Nanobody design against an alphaproteobacterial head-tail adaptor protein

The site on this head-tail adaptor protein from Alphaproteobacteria poses a problem of mixed chemistry. A loop carrying both positive and negative charges lies beside strands that present aliphatic and acidic side chains. A binder has to cover the nonpolar patches without leaving nearby charges or backbone groups stripped of water and unpaired.

Target sequence: MIGNLRNRIELLAASRTVDAGGGAAVGYGVAASMWARVERLPSTTGLAGDRNVRLRRAAASIRRRADLAPGDRFRFDGVDYEIMSIEDDAADRHRVLLIGEEAAP

Starting binder, a 118-residue nanobody: EVQLVESGGGLVQPGGSLRLSCAASDYIFRKYVMGWYRQAPGKGREFVAAINVIGDTEYADSVKGRFTISRDNSKNTVYLQMNSLRAEDTAVYYCAAERGLSREPEYWGQGTQVTVSS

Folding the sequences together gives this model.
Amino acid sequence: MIGNLRNRIELLAASRTVDAGGGAAVGYGVAASMWARVERLPSTTGLAGDRNVRLRRAAASIRRRADLAPGDRFRFDGVDYEIMSIEDDAADRHRVLLIGEEAAP
Amino acid sequence: EVQLVESGGGLVQPGGSLRLSCAASDYIFRKYVMGWYRQAPGKGREFVAAINVIGDTEYADSVKGRFTISRDNSKNTVYLQMNSLRAEDTAVYYCAAERGLSREPEYWGQGTQVTVSS
């Protein structure tokens, strides 16, 4: 693949902390940093309460790994994306494609 | 209701083989990393193998080359094929469903005993 643009992304793992109410709060911390090929996709409609909002979408191609699941996140260009699906990268069998939607603030 | 159901444990001679099965609900099977852990008497649970939603696998060093994890999407079932069994493989084997990168199992089966007599 000639001319591929490489981008830096971070994979984010959920971490649990005890909040002031004694429950567990879920945060996300950087678990890994890697090169990826990233394509921005058409935005989609999400909900903030009962309001519709536009959410950015991105596809990130990374080296294949077994420890990712829907619900993990990746960060690209300052935006956190929730992984909605993991797919084979048709262009390279040694890579997977992470389909992300912008995580709500 | 029970989320994960293991089967296939038993008594086997050293060098023998067993296949463990874990049936999961459709939601868990489609959303979680499925894995196997084991616990020998007096020890903590240890990771054995995992398989993600698209079939990529990971193994503990102690079982690489001997154990194979696989999935059958038509049956929502994960298998652990255990070959070349050794006495140190004796343990209760637990099926687990874990959230991806956090490696925190959220659901556990009740466990199935594997005994390798030597």

All structures here are computed, and so is every verdict on whether a change helps, harms or preserves binding. Residues are numbered sequentially along each chain, with no antibody numbering scheme. Each design is made from, and compared with, the best one so far, called the template.

In the starting model, CDR2 and CDR3 of the binder make most of the contacts. In CDR2, Asn52 hydrogen bonds to the backbone of target Arg65, Val53 rests on Pro70, Ile54 meets Ile86 and Val96, and Asp56 pairs with Arg64. In CDR3, Leu101 lies among target Leu11, Ala13, Asp67, Leu68 and Asp72.

Design 1 changes Ile54 to Phe in CDR2 and is predicted to weaken affinity greatly. Isoleucine lies against the target's strand residues Ile86 and Val96, whereas the phenylalanine variant cannot be placed reliably on the target. Both side chains are hydrophobic, so the likely difficulty is the size and rigid shape of the ring. The template keeps Ile54.

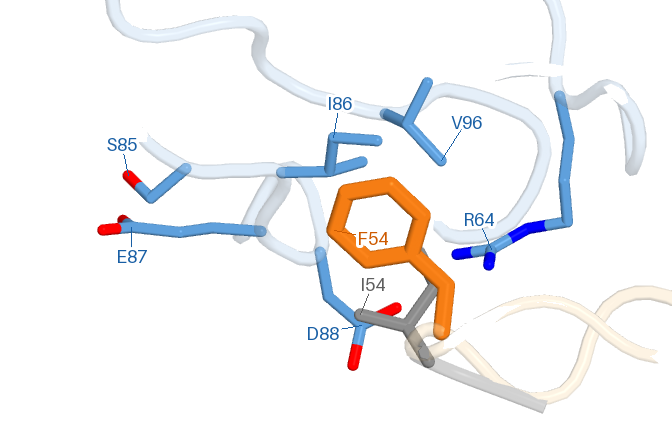
Ile54 to Phe, overlaid on the template's pose near target Ile86, Glu87 and Val96, with the old side chain gray, the new one orange and target residues blue. Each close-up shows one of several predicted models, with close polar atoms joined by dashes; a bond that most other predictions lack is treated as absent in the text.

Under Asp56 to Phe, also in CDR2, predicted binding is impaired. The aspartate sits against target Arg64 and Ala66 and forms a salt bridge with the arginine. Phenylalanine cannot supply that charge pair, which may explain why no dependable complex emerges. Asp56 stays.

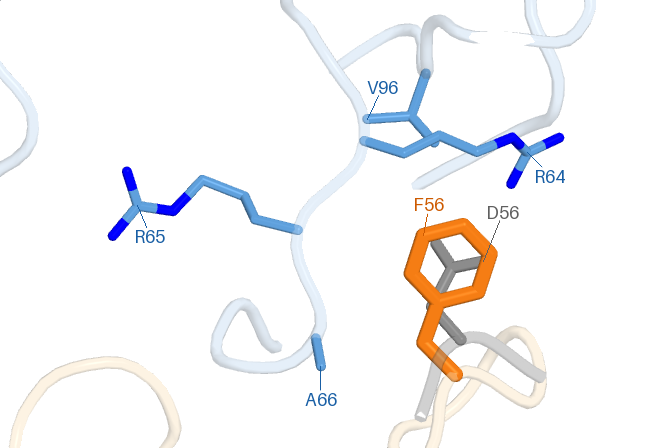
Asp56 to Phe beside target Arg64, Arg65 and Ala66.

If Lys31 to Val and Asp56 to Tyr are engineered in together, the nanobody is expected to be a much looser partner. Lys31, in CDR1, only grazes target Ala69 and Pro70, while tyrosine at 56 again removes the charge facing Arg64. The variant has no well-defined binding mode. The lost salt bridge is a plausible cause, though the valine may contribute, and neither change is kept.

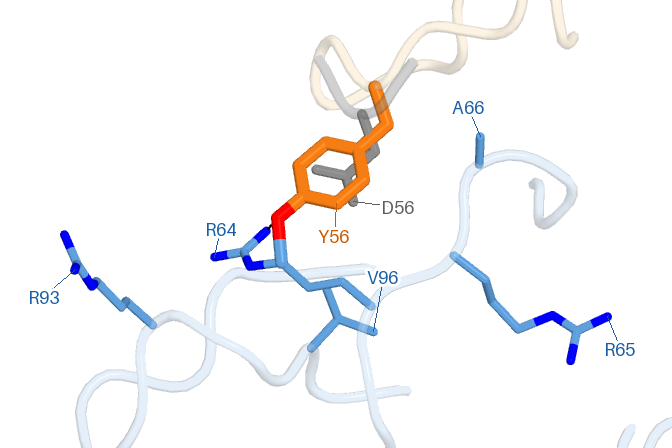
Asp56 to Tyr near target Arg64, Ala66 and Arg93.

Lys31 to Asn on its own leaves predicted affinity about as it is. The shorter, neutral side chain brushes target Ala69 and Pro70 just as lysine does, suggesting that the positive charge does little at this edge of the interface. The template is unchanged.

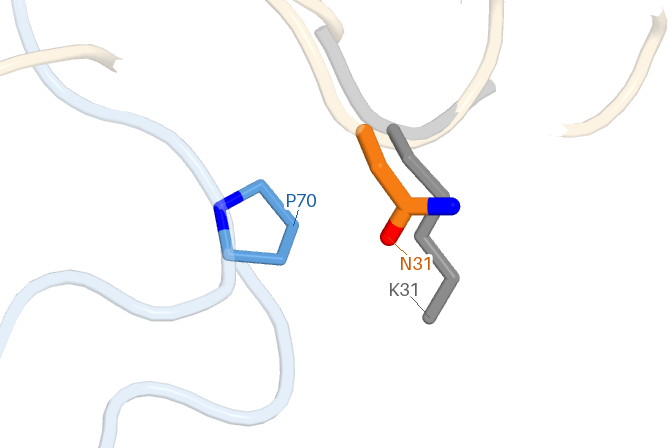
Lys31 to Asn near target Pro70.

With Glu58 to Leu and Leu101 to Lys, modelled binding is severely impaired. Glu58, in CDR2, has only marginal contact with target Ala66. Leu101 is far more engaged: it touches the aliphatic Leu11, Ala13 and Leu68, and its backbone hydrogen bonds to the Asp67 backbone and to Asp72. The variant finds no convincing position. A charged amine probably suits those nonpolar neighbours poorly despite the nearby aspartates, but the two changes cannot be separated. Both are dropped.

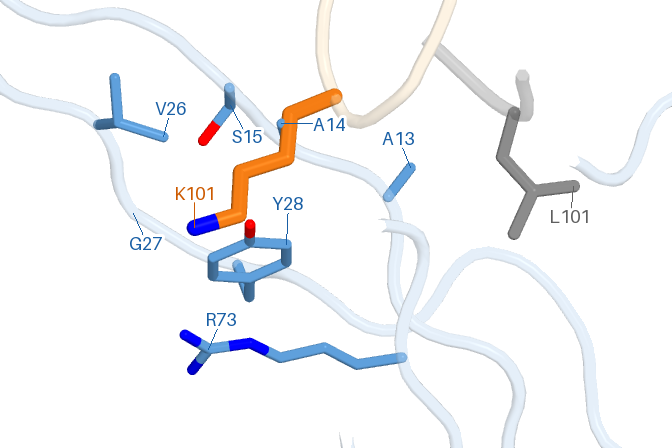
Leu101 to Lys, overlaid on the template's pose near target Ala13, Val26 and Tyr28.

Introducing Thr57 to Phe and Glu58 to Trp should, by the prediction, make the binder a far looser partner. Both original CDR2 residues merely skim target Ala66, and with two aromatics in their place the complex is poorly defined. Such light contacts do not explain the loss, although the rings might crowd the target loop or distort CDR2. Neither is adopted.

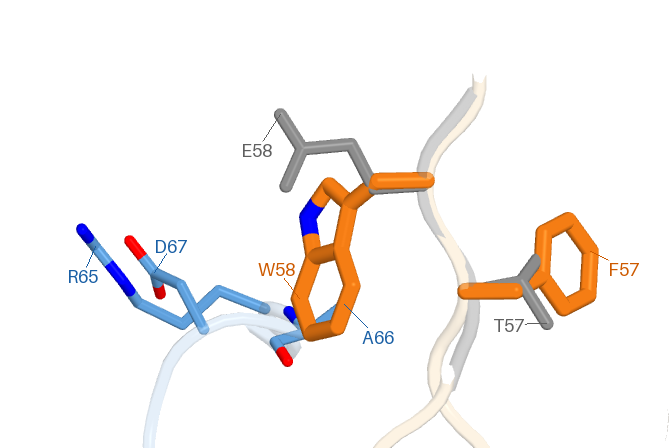
Thr57 to Phe and Glu58 to Trp, overlaid on the template's pose near target Arg65, Ala66 and Asp67.

Design 7, Asp56 to Gly, sharply weakens computed affinity. Glycine has no side chain to meet target Arg64 or Ala66, it makes the loop more flexible, and no trustworthy complex results. Since both an aromatic ring and the smallest residue fare worse here, the common cause is probably the missing carboxylate. The template retains Asp56.

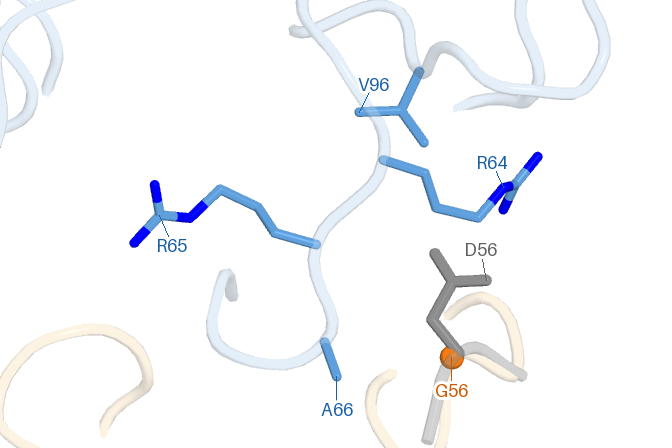
Asp56 to Gly beside target Arg64, Arg65 and Ala66.

Binding under Gly100 to Asn, in CDR3, is predicted to be heavily impaired. The glycine lies lightly along target Asp67, Leu68, Ala69 and Asp72, and the asparagine variant cannot be positioned with confidence. There may be no room for a side chain, or the loop may need a backbone shape that glycine allows in order to present Leu101. Gly100 remains.

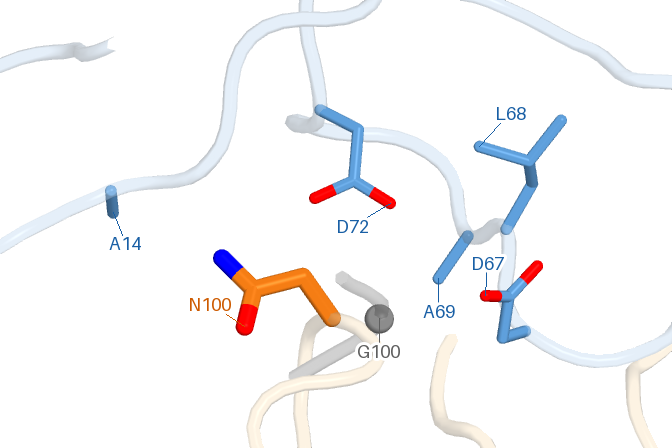
Gly100 to Asn, overlaid on the template's pose near target Asp67, Leu68, Ala69 and Asp72.

If Lys31 to Val is combined with Leu101 to Asn, the target is expected to hold the binder much more loosely. Asparagine is close to leucine in size but offers a polar amide to target Leu11, Ala13 and Leu68, and the model settles on no clear arrangement. Lost hydrophobic contact is a reasonable reading, although the valine near target Pro70 is not tested alone. The pair is set aside.

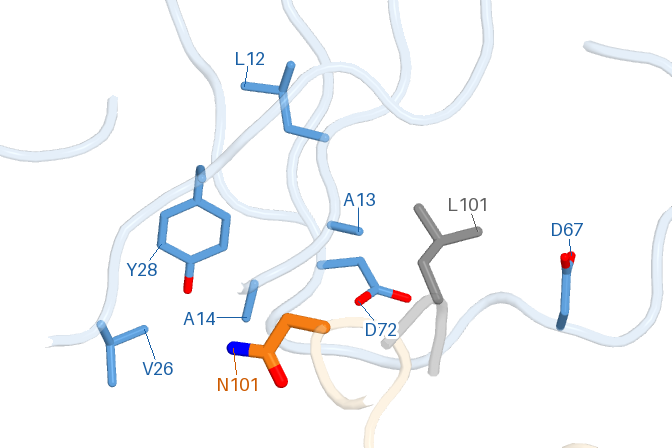
Leu101 to Asn, overlaid on the template's pose near target Ala13, Asp67 and Asp72.

Design 10 changes Ile54 to Val and improves predicted affinity. Valine, one carbon smaller, keeps the contact with target Ile86 and now meets Glu87 instead of Val96. Taken with the phenylalanine result, this suggests a tight space where a compact branched side chain lets CDR2 sit more comfortably against the strand. This design becomes the template.

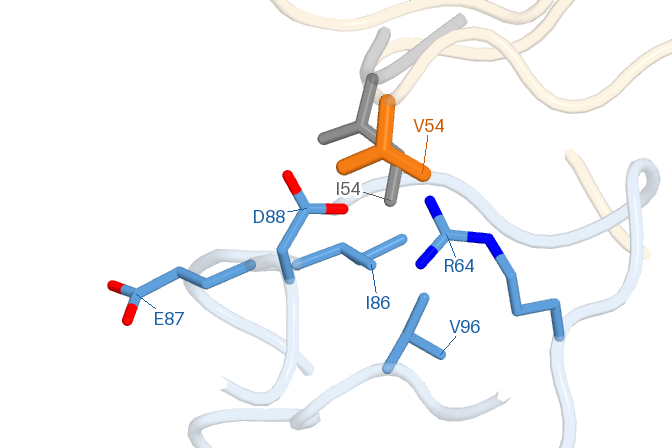
Ile54 to Val near target Ile86, Glu87 and Val96.

Under Lys31 to Asn with Glu98 to Arg, modelled binding is preserved. Position 31 keeps its light touch on target Ala69 and Pro70. In CDR3, Glu98 has no lasting contact with the target, while arginine just reaches Asp67. The charges are complementary, but no salt bridge appears, and the template stays as it is.

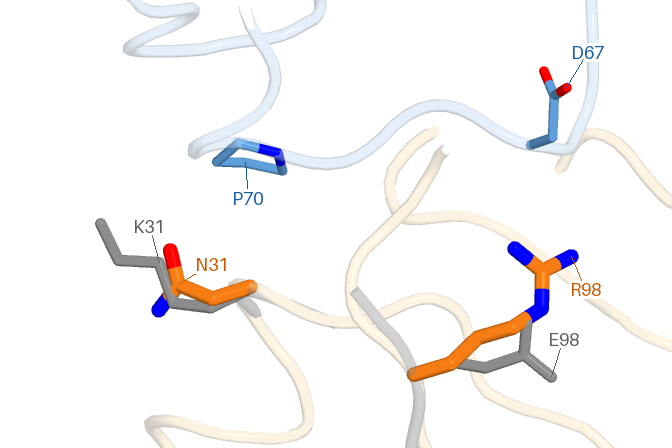
Lys31 to Asn and Glu98 to Arg near target Pro70 and Asp67.

With Arg30 to Ser in CDR1, the nanobody is predicted to be an essentially unchanged partner. Either side chain has only slight contact with target Pro70. Elsewhere a salt bridge appears between binder Glu106 and target Arg16, but it brings no clear net benefit. The serine is not carried forward.

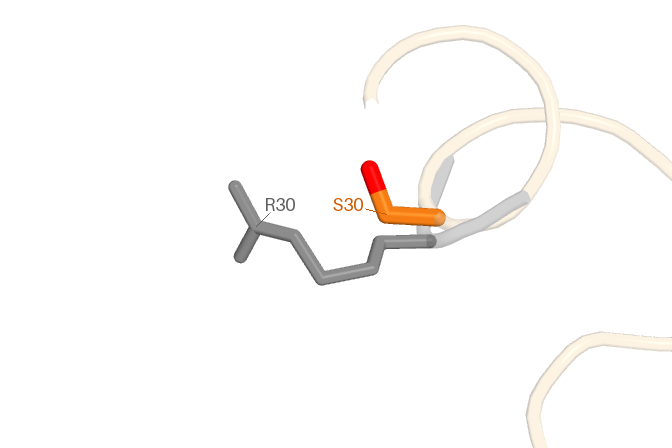
Arg30 to Ser, with no target residue close enough to be drawn.

Design 13, Pro105 to Tyr in CDR3, greatly weakens predicted affinity. Neither residue makes a steady contact with the target, so the contacts offer no explanation. Proline restricts the backbone and may help hold CDR3 in shape from a distance. The template keeps it.

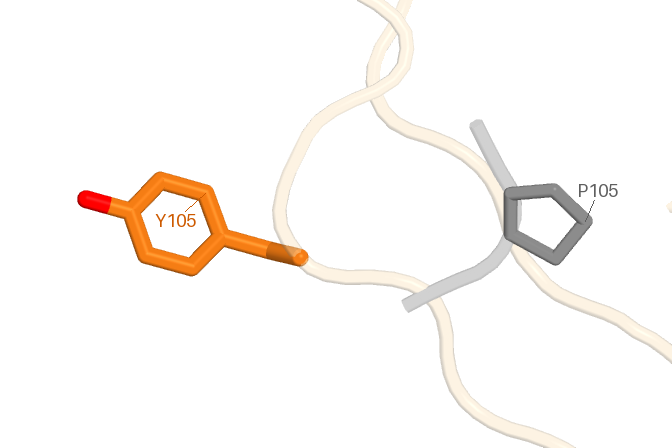
Pro105 to Tyr, with the template laid onto the variant's pose and no target residue close enough to be drawn.

Computed binding under Gly100 to Lys and Leu101 to Arg is badly impaired. Two positive charges might seem to suit target Asp67 and Asp72, yet no reliable complex forms. The pair puts a long side chain where glycine runs close to the target loop and replaces the leucine that meets Leu11, Ala13 and Leu68. Either could be responsible, and both are discarded.

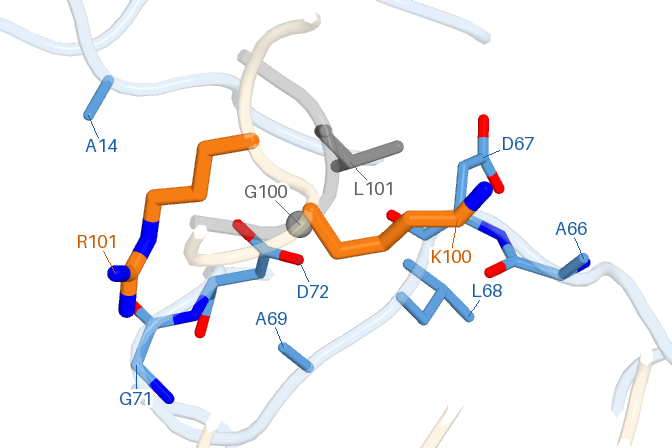
Gly100 to Lys and Leu101 to Arg, overlaid on the template's pose near target Asp67, Leu68 and Asp72.

If Val33 to Ile and Glu98 to Arg are built in, the binder is expected to be a tighter partner. Val33, in CDR1, only skirts the target loop from Ala66 to Ala69, whereas the longer isoleucine rests firmly against Asp67 and Ala69. Arg98 again just reaches Asp67. Binder Leu101 gives up its packing against Asp67 and its hydrogen bond to Asp72, but keeps the backbone bond to Asp67. The extra carbon at 33 may fill a small gap, though without a design carrying it alone the gain belongs to the pair. Both changes enter the template.

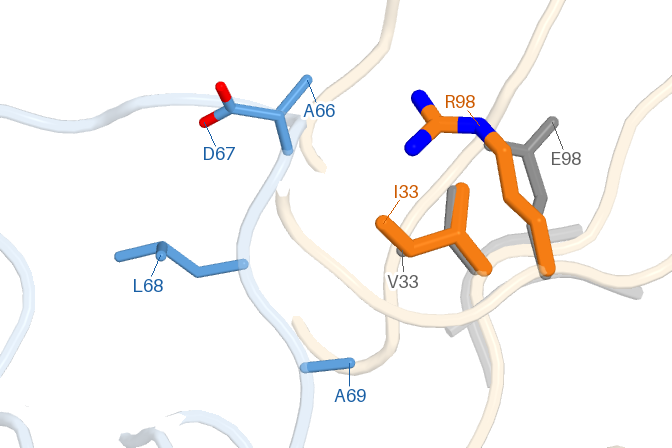
Val33 to Ile and Glu98 to Arg near target Ala66, Asp67, Leu68 and Ala69.

Lys31 to Asn, made on this template, leaves computed affinity much as it is. The faint contact with target Ala69 and Pro70 persists, so the fuller packing at nearby binder Ile33 does not seem to alter this position's role. Lys31 is retained.

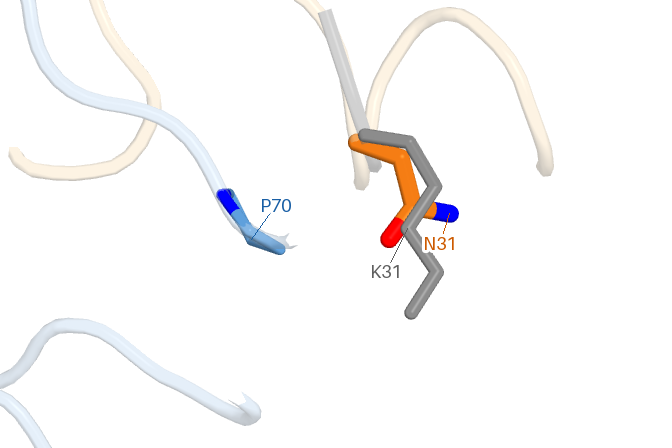
Lys31 to Asn close to target Pro70.

Under Ile33 to His, predicted binding is strongly impaired. The aliphatic side chain against target Asp67 and Ala69 gives way to a flat, polar ring, and the binder's placement becomes uncertain. Valine and isoleucine are both accommodated, so the spot appears to prefer a branched nonpolar shape. Ile33 stays.

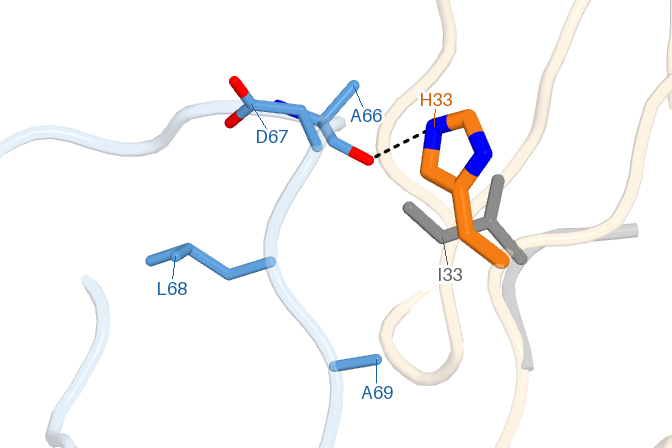
Ile33 to His near target Ala66, Asp67, Leu68 and Ala69.

If Arg30 to Ser is made in the present template, the nanobody is again expected to bind about as well as before. Serine, like arginine, only brushes target Pro70, consistent with a peripheral position where length and charge matter little. The template is unchanged.

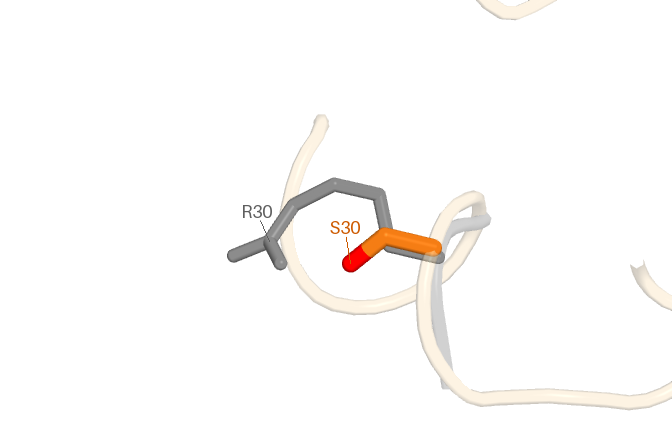
Arg30 to Ser, shown without target residues because none is close enough.

The best design overall is design 15, which differs from the start by Val33 to Ile, Ile54 to Val and Glu98 to Arg. Its predicted binding is far better than that of the starting nanobody, and the modelled interface is moderately confident.

Final sequence: EVQLVESGGGLVQPGGSLRLSCAASDYIFRKYIMGWYRQAPGKGREFVAAINVVGDTEYADSVKGRFTISRDNSKNTVYLQMNSLRAEDTAVYYCAARRGLSREPEYWGQGTQVTVSS

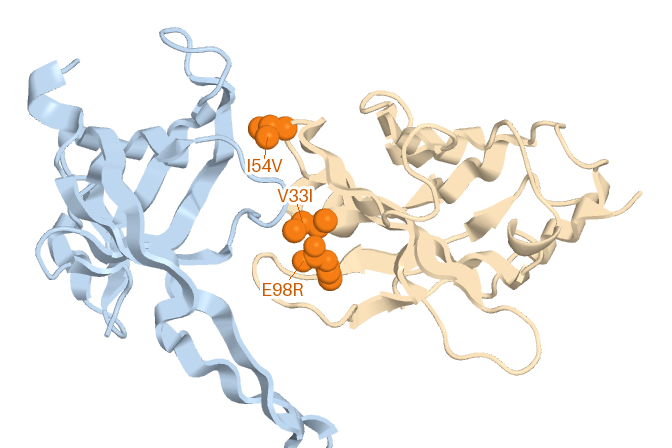
The whole final complex, with the target pale blue, the binder pale orange and the side chains that differ from the start as orange spheres.

The predictions favor a binder that follows the target loop from Arg64 to Pro70 with modestly sized side chains. In CDR2, that means the carboxylate of Asp56 facing target Arg64, Asn52 bonding to the Arg65 backbone, Val53 against Pro70 and Ile86, and a compact valine at 54 against Ile86 and Glu87. In CDR1, they favor a branched aliphatic residue at 33 over target Asp67 and Ala69, best as isoleucine accompanied by Arg98. In CDR3, they favor Gly100, Pro105 and a hydrophobic Leu101 among target Leu11, Ala13 and Leu68, with its backbone bonded to Asp67.

The same predictions argue against aromatic rings at binder positions 33, 54, 56 and 105 or at 57 and 58 together, and against removing the charge at 56. Polar or charged replacements for Leu101 also fare poorly, though they are tested only alongside other changes. Serine at 30 and asparagine at 31 are tolerated with no predicted gain.